# Mutating a nanobody against an acidic loop of SUMO-1

A glutamate projects from an acidic loop of small ubiquitin-like modifier 1 (SUMO-1), and the nanobody examined here gathers its third binding loop, CDR3, around it. All the structures and binding effects that follow are computed, and none has been measured in the laboratory.

Target sequence: MSETPADNHNGEQEQQQENKDQDQPQSLQLKVKNAEGKEVMFKLKRGTPLRKLMDAYCTREGLPSDGVRFLYDGERINRDSTPQELDMQDQDEIDALVEQTGGCGLF

Starting nanobody: QLQLVESGGGLVQAGGSMRLSCAASHRLRRYYVGWHRQAPGKQRELVAAIEGGKTSYDDSVKGRFTISRDNTKNTVYLQMNSLKVEDTAVYYCAREVFTIPGAFYWGQGTQVTVSS

This is the structural model for those sequences.
Amino acid sequence: MSETPADNHNGEQEQQQENKDQDQPQSLQLKVKNAEGKEVMFKLKRGTPLRKLMDAYCTREGLPSDGVRFLYDGERINRDSTPQELDMQDQDEIDALVEQTGGCGLF
Amino acid sequence: QLQLVESGGGLVQAGGSMRLSCAASHRLRRYYVGWHRQAPGKQRELVAAIEGGKTSYDDSVKGRFTISRDNTKNTVYLQMNSLKVEDTAVYYCAREVFTIPGAFYWGQGTQVTVSS
């Protein structure tokens, strides 16, 4: 019983202050933002295909999985792309644009 | 959708200098961005490129042209010094499509005319 959770002192704070994050977290949080400005946060591993985020978003918002276009930095994301491949950073934004089909069907 | 707008072109005397700007509607980050040029009757050719912190140049402009990026302004620049009549062309900014290597988003171009 010699563990004290509050024995931190000045030296570690200086290292923490100068220390760039040497181990990039395996997971990150991404914000999915729709045209109305509503944001939904997702946490996923950097190696996880973004289709998992896309499908989860569509399910949560009650949208068909093929009815939303997802953009990152102005470019459409492939479903099989990963945050690692696109060099995404924590708190980055993904735009979700609902596809509007103009009634090519019958009336 | 990503849009690119070039500016800064115009008429300049040989031996002069000019800086082109490519303003992007979205973050450029470390994406590959190239300046290309097309002279009348010729094919479009790559002049300079930047990806991350690395730059590359065509031999015909090496030492005279400098590509740079300012991510706070989402802008890539081409500084052109010691201009020659042979540098006359429409200059285009292009960002590589990250999902399709070798494909690019293009700007509309800006004319550079070097008079002797």

Numbering runs sequentially along each chain, without an antibody scheme. The glutamate is the target's Glu75, met by the binder's Arg95, Val97, Phe98, Thr99 and Tyr105. Nearby, target Asp73 is surrounded by His26, Arg27, Arg29 and Tyr31 from the binder's CDR1. Every mutation is in the binder and is made on the best design so far.

## Valine 97 to lysine

Val97 rests against target Glu75. Relative to the starting design, the lysine mutant is predicted to bind better, and it is carried forward.

Lys97 also lies against Glu75, without a salt bridge, while binder Phe98 gains contact with target Ile77 and binder Thr99 settles against Glu75. A polar side chain may suit this charged neighbourhood better than valine.

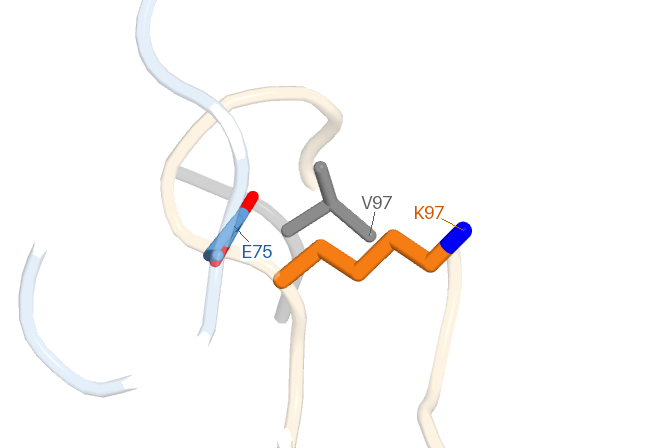
Valine 97 to lysine, with the old side chain in gray, the new one in orange and target Glu75 in blue. In every panel, a dashed line is a polar contact in that particular model; a bond that most other predictions lack is treated as absent in the text.

## Threonine 99 to serine

Thr99 leans on target Glu75 and hydrogen-bonds to it through both backbone and side chain. Introduce serine and what you get is a predicted improvement in binding, so this mutation stays too.

Ser99 keeps the hydrogen bonds but loses the packing, and Phe98 leaves target Ile77. Threonine's methyl group seems dispensable, though the contacts do not explain the gain.

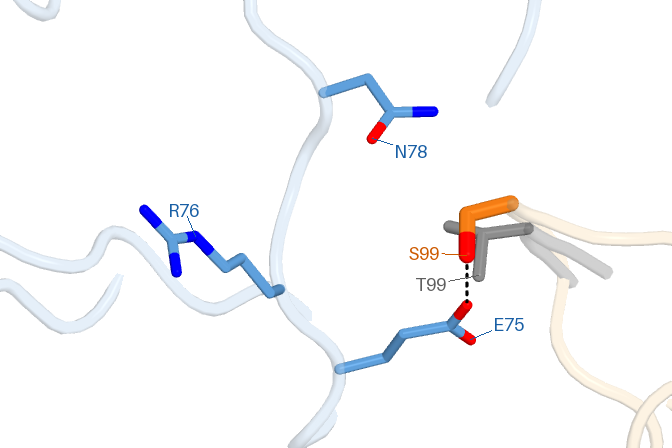
Threonine 99 to serine, beside target Glu75, Arg76 and Asn78.

## Arginine 27 to serine and tyrosine 31 to arginine

Arg27 forms salt bridges with target Asp73 and Asp92 and a hydrogen bond to Tyr72, while Tyr31 touches and hydrogen-bonds to Asp73. Mutating both leaves the predicted hold looser than in the best design so far, and neither mutation is kept.

The binder shifts. Ser27 only grazes Asp73, Arg31 bonds to the backbone of target Leu86, and binder Arg29 lets go of target Asp87. The lost salt bridges are a plausible cause, but this pair alone cannot separate the two mutations.

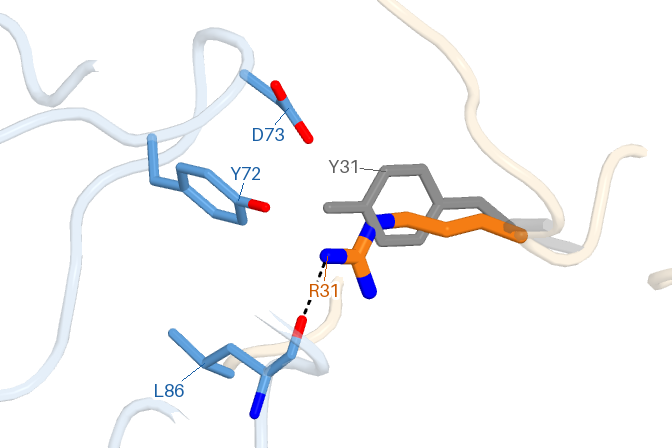
Tyrosine 31 to arginine near target Tyr72, Asp73 and Leu86, with the old binder superimposed on the new pose.

## Histidine 26 to asparagine and tyrosine 31 to histidine

His26 sits against target Asp73 and Gly74, and Tyr31 also engages Asp73. With both replaced, computed affinity falls far below that of the best design so far, which stands.

Asn26 keeps the old contacts, and His31 hydrogen-bonds to Asp73 without resting against it. Binder Arg27 loses its bond to Tyr72 and its close fit against Asp73. The cluster around the aspartate seems to loosen, and either mutation could be responsible.

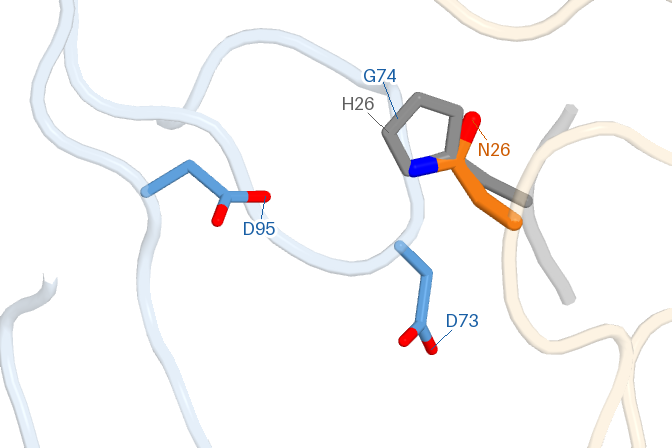
Histidine 26 to asparagine, with target Asp73, Gly74 and Asp95.

## Phenylalanine 98 to histidine and serine 99 to histidine

Phe98 nestles among target Tyr72, Glu75 and Leu86, and both its backbone and Ser99 hydrogen-bond to Glu75. In silico, the two histidines should lower affinity sharply, and they are dropped.

The mutant cannot be placed reliably on the target, so there are no new contacts to read. A polar ring at 98 may fit poorly, or a larger residue at 99 may crowd the loop.

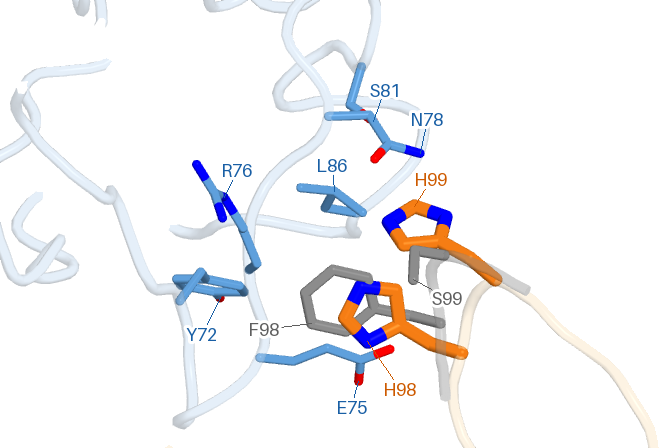
Phenylalanine 98 and serine 99, each to histidine, near target Tyr72, Glu75, Asn78 and Leu86.

## Tyrosine 31 to arginine

Here Tyr31, a partner of target Asp73, changes alone. Following the mutation to arginine, the complex is predicted to be about equally stable, and the tyrosine is retained.

Arg31 lies along Asp73 and forms a salt bridge with it, but binder Arg27 loses its hold on Asp73 and Tyr72. One arginine appears to displace the other for no net gain.

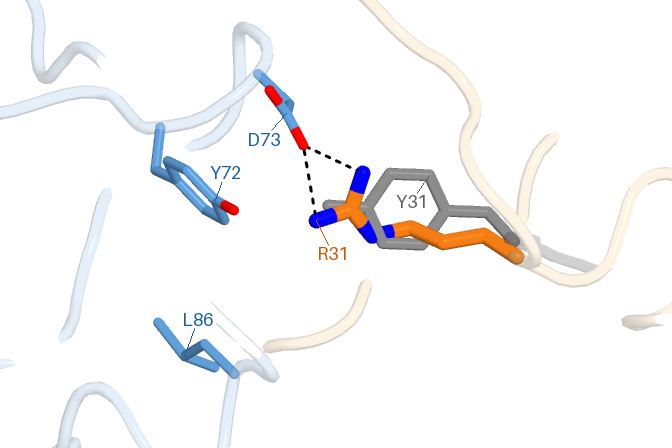
Tyrosine 31 to arginine, with target Tyr72, Asp73 and Leu86.

## Arginine 95 to histidine

Arg95 makes a salt bridge with target Glu75 and hydrogen-bonds to the backbone of Asp73. Relative to the best design so far, the histidine mutant is predicted to bind far worse and is set aside.

No dependable binding arrangement emerges. Histidine is shorter and mostly neutral, so it presumably can neither span these groups nor match the glutamate's charge.

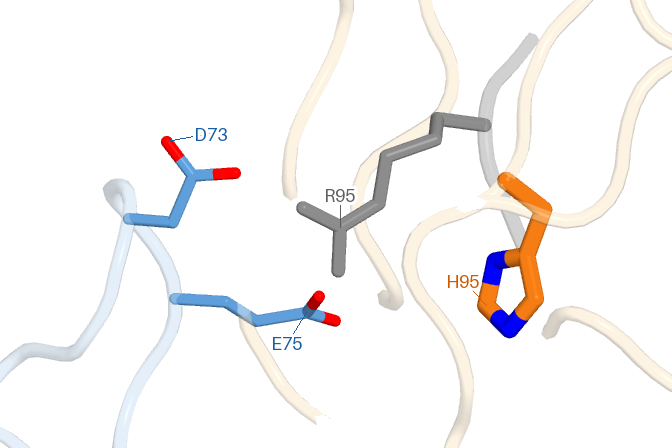
Arginine 95 to histidine, beside target Asp73 and Glu75.

## Arginine 95 to tyrosine and lysine 97 to histidine

Both basic residues meet target Glu75, Arg95 through its salt bridge and Lys97 by simple contact. Introduce tyrosine and histidine and the result is a steep decline in predicted binding, so neither is adopted.

The binder's position is again uncertain. Removing positive charge beside Glu75 is the likely cause, and losing Arg95 may be enough by itself.

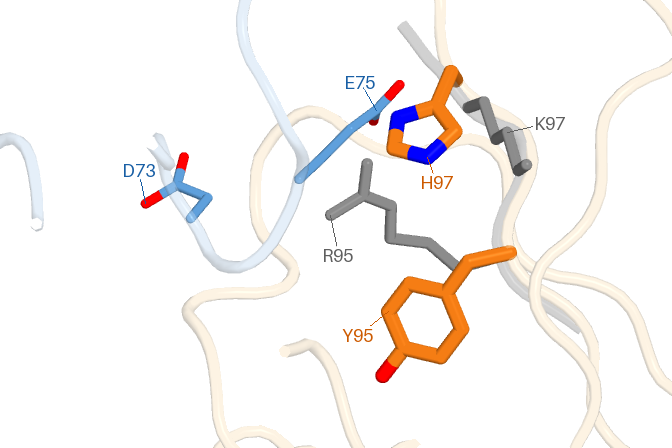
Arginine 95 to tyrosine and lysine 97 to histidine, overlaid on the earlier design's pose by target Asp73 and Glu75.

## Phenylalanine 98 to asparagine

The Phe98 ring touches target Tyr72, Glu75 and Leu86. Asparagine leaves the modelled grip much looser, and phenylalanine stays.

There is no trustworthy structure to inspect, but a small amide probably cannot cover the nonpolar surface of Tyr72 and Leu86 as the ring does.

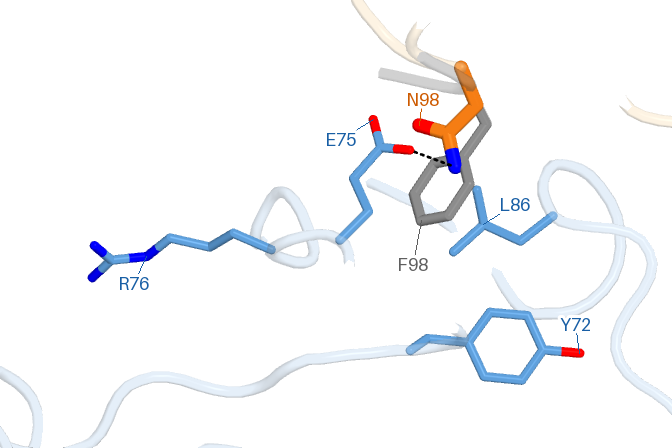
Phenylalanine 98 to asparagine, among target Tyr72, Glu75, Arg76 and Leu86.

## Arginine 27 to serine

Arg27 links target Tyr72, Asp73 and Asp92. With serine as the only change, predicted affinity is greatly decreased, and the mutant is discarded.

It finds no well-defined position, plausibly for want of the salt bridges. The same serine is predicted to cost less alongside Arg31, which hints that another nearby arginine partly compensates.

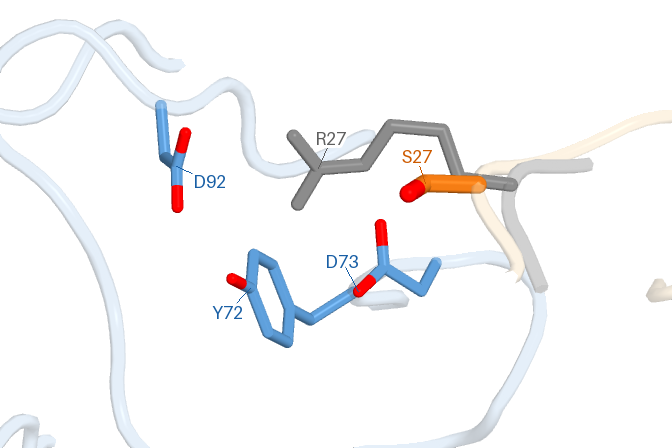
Arginine 27 to serine, facing target Tyr72, Asp73 and Asp92.

## Tyrosine 31 to asparagine

Tyr31 offers target Asp73 both a contact surface and a hydrogen bond. By computation, asparagine should lower affinity a great deal, so it is not kept.

The interface is too uncertain to describe. Since arginine is tolerated here, reach probably matters more than an aromatic ring, and asparagine may simply be too short.

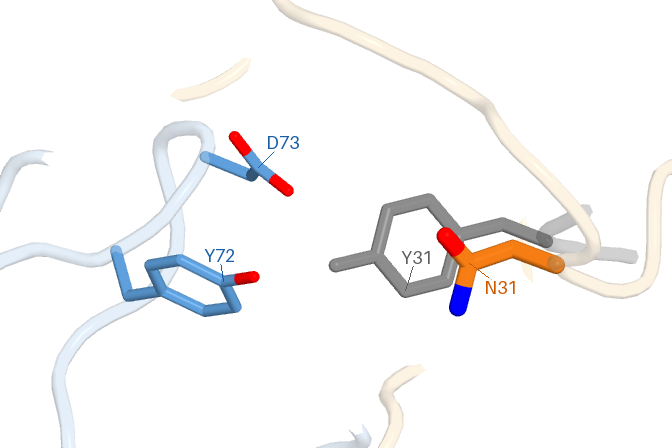
Tyrosine 31 to asparagine, next to target Tyr72 and Asp73.

## Arginine 27 to asparagine

Arg27 pairs its charge with target Asp73 and Asp92. Following its mutation to asparagine, the complex is expected to be far less stable, and the arginine remains.

The model settles on no convincing placement. As with serine, a short neutral side chain seems a poor substitute between two carboxylates.

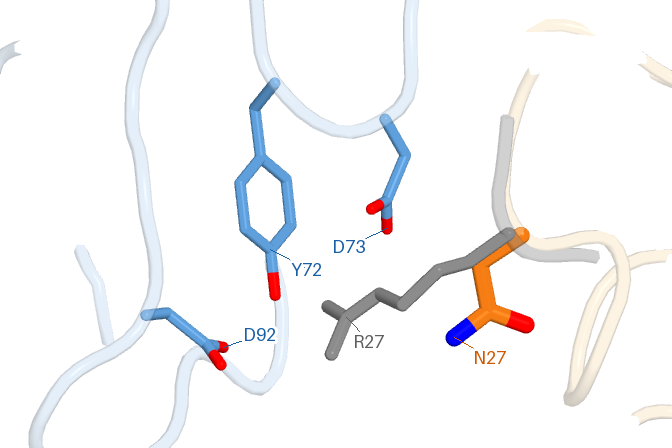
Arginine 27 to asparagine, overlaid on the earlier design's pose by target Tyr72, Asp73 and Asp92.

## Lysine 97 to serine and tyrosine 105 to phenylalanine

Lys97 and Tyr105 both touch target Glu75 without hydrogen-bonding to it. The double mutant is predicted to bind better than the best design so far and takes its place.

Ser97 now hydrogen-bonds to Glu75, Phe105 keeps the ring contact, and binder Ser99 gains a bond to the backbone of target Arg76. A well-placed hydroxyl may serve better than an unpaired lysine, although neither mutation is tested alone.

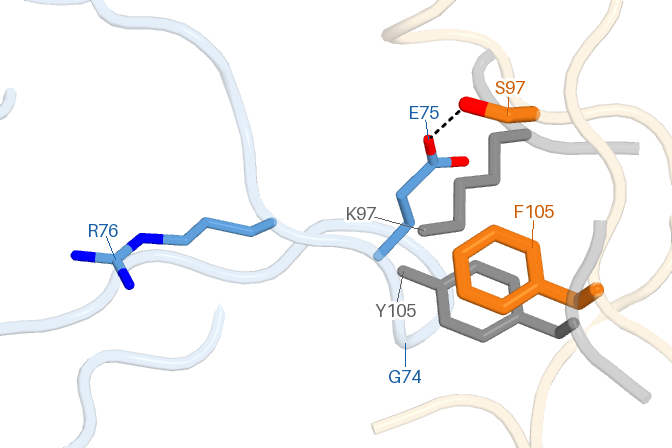
Lysine 97 to serine and tyrosine 105 to phenylalanine, around target Gly74, Glu75 and Arg76.

## Phenylalanine 98 to lysine and serine 99 to arginine

Phe98 covers target Tyr72, Glu75 and Leu86, while Ser99 now bonds to Glu75, Arg76 and Asn78. Introducing lysine and arginine brings a large decline in predicted binding, and both are rejected.

Lys98 keeps the backbone bond but lies against Leu86 only. Arg99 rests on Glu75 and Asn78 without serine's side-chain bond to the glutamate, and binder Arg29 loses target Tyr72 and Asp73. Neither new charge forms a salt bridge, so there is probably little to offset these losses.

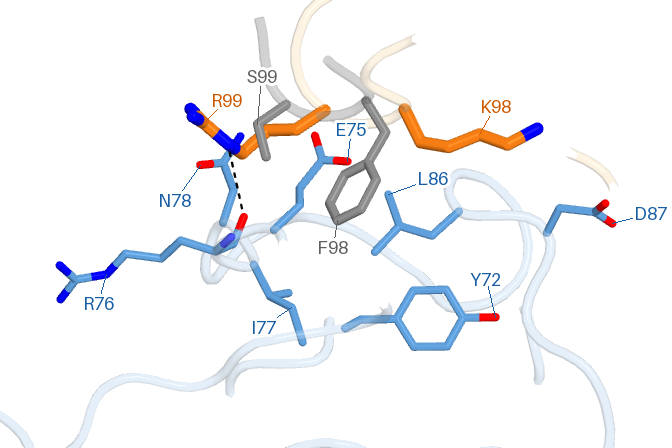
Phenylalanine 98 to lysine and serine 99 to arginine, near target Tyr72, Glu75, Asn78 and Leu86.

## Arginine 95 to tyrosine and serine 97 to tyrosine

Arg95 and Ser97 hold target Glu75 by a salt bridge and a hydrogen bond, respectively. Two tyrosines leave the predicted hold far looser, and the best design so far is unchanged.

The mutant has no reliable orientation, like the others lacking Arg95. Lost charge is the common suspect, with bulk perhaps adding to it.

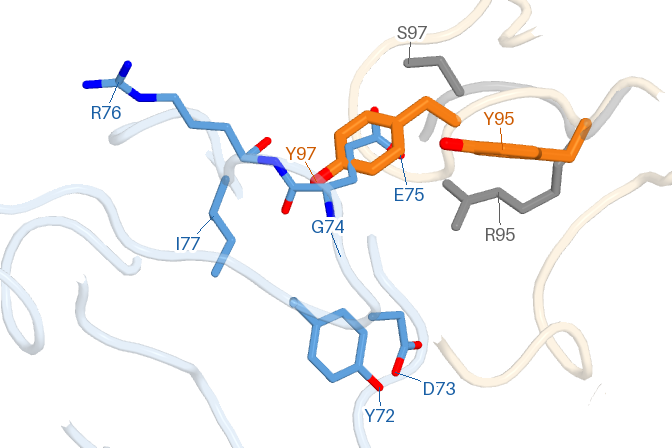
Arginine 95 and serine 97, each to tyrosine, overlaid on the earlier design's pose along target Tyr72 to Ile77.

## Arginine 27 to tyrosine

Arg27 still joins target Tyr72, Asp73 and Asp92. With tyrosine there, computed affinity decreases, and the mutation is not carried forward.

Tyr27 merely brushes Asp73, while binder Arg29 moves against Asp73 and loses its bond to the backbone of target Asp87. Size apparently cannot replace charge at this position.

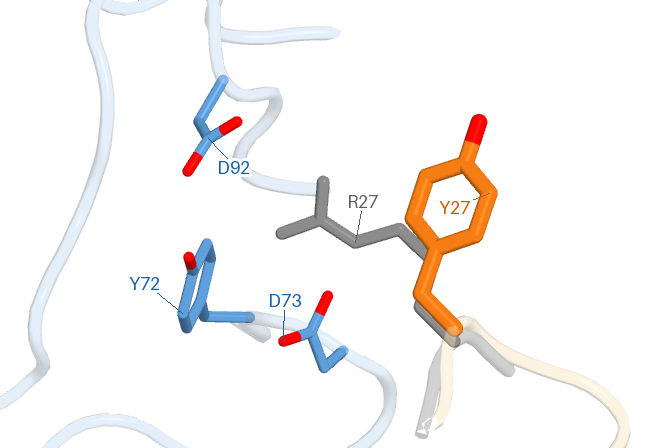
Arginine 27 to tyrosine, with target Tyr72, Asp73 and Asp92.

## Arginine 29 to leucine

Arg29 forms a salt bridge with target Asp73 and hydrogen-bonds to Tyr72 and the backbone of Leu86 and Asp87. Following the change to leucine, the modelled complex is less stable, so arginine is kept.

Leu29 makes no lasting contact. Binder Arg30 takes over the links to Tyr72, Asp73 and Asp87, which may cushion the loss and suggests that this spot favors a positive charge.

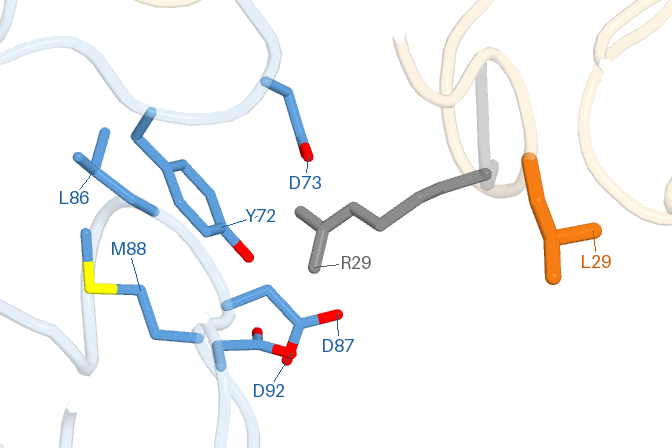
Arginine 29 to leucine, near target Tyr72, Asp73, Leu86 and Asp87.

## Valine 97 to serine, threonine 99 to serine and tyrosine 105 to phenylalanine

The best design overall differs from the start by these three CDR3 mutations. It is predicted to bind far better than the starting nanobody, and its interface is modelled with confidence.

Final sequence: QLQLVESGGGLVQAGGSMRLSCAASHRLRRYYVGWHRQAPGKQRELVAAIEGGKTSYDDSVKGRFTISRDNTKNTVYLQMNSLKVEDTAVYYCARESFSIPGAFFWGQGTQVTVSS

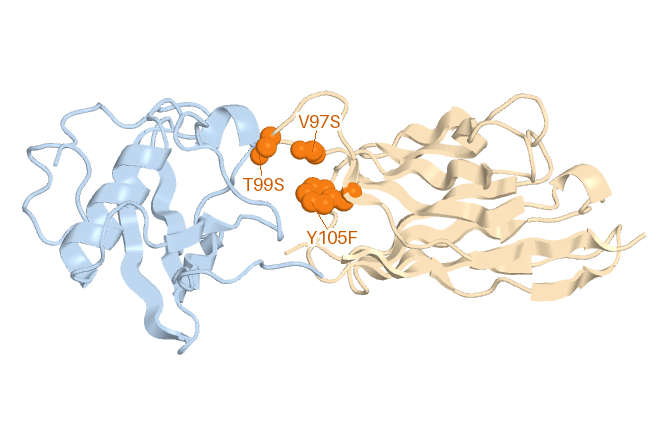
The final complex, with the target in pale blue, the binder in pale orange and the side chains that differ from the start as orange spheres.

## What this target wants from a binder

The predictions favor precisely placed arginines: binder Arg27 between target Asp73 and Asp92, Arg29 at Asp73 and Tyr72, and Arg95 at Glu75. Binder position 31 seems to need a long side chain that can bond to Asp73, with tyrosine and arginine about equal. At 98 they favor phenylalanine, whose nonpolar ring covers target Tyr72 and Leu86.

Around target Glu75, the best predicted combination is small hydrogen-bonding serines at binder positions 97 and 99, with phenylalanine at 105. The predictions argue against neutral replacements for the three arginines, a short side chain at 31 and polar residues at 98. They also give no support to adding positive charge at the expense of existing contacts, however acidic the site.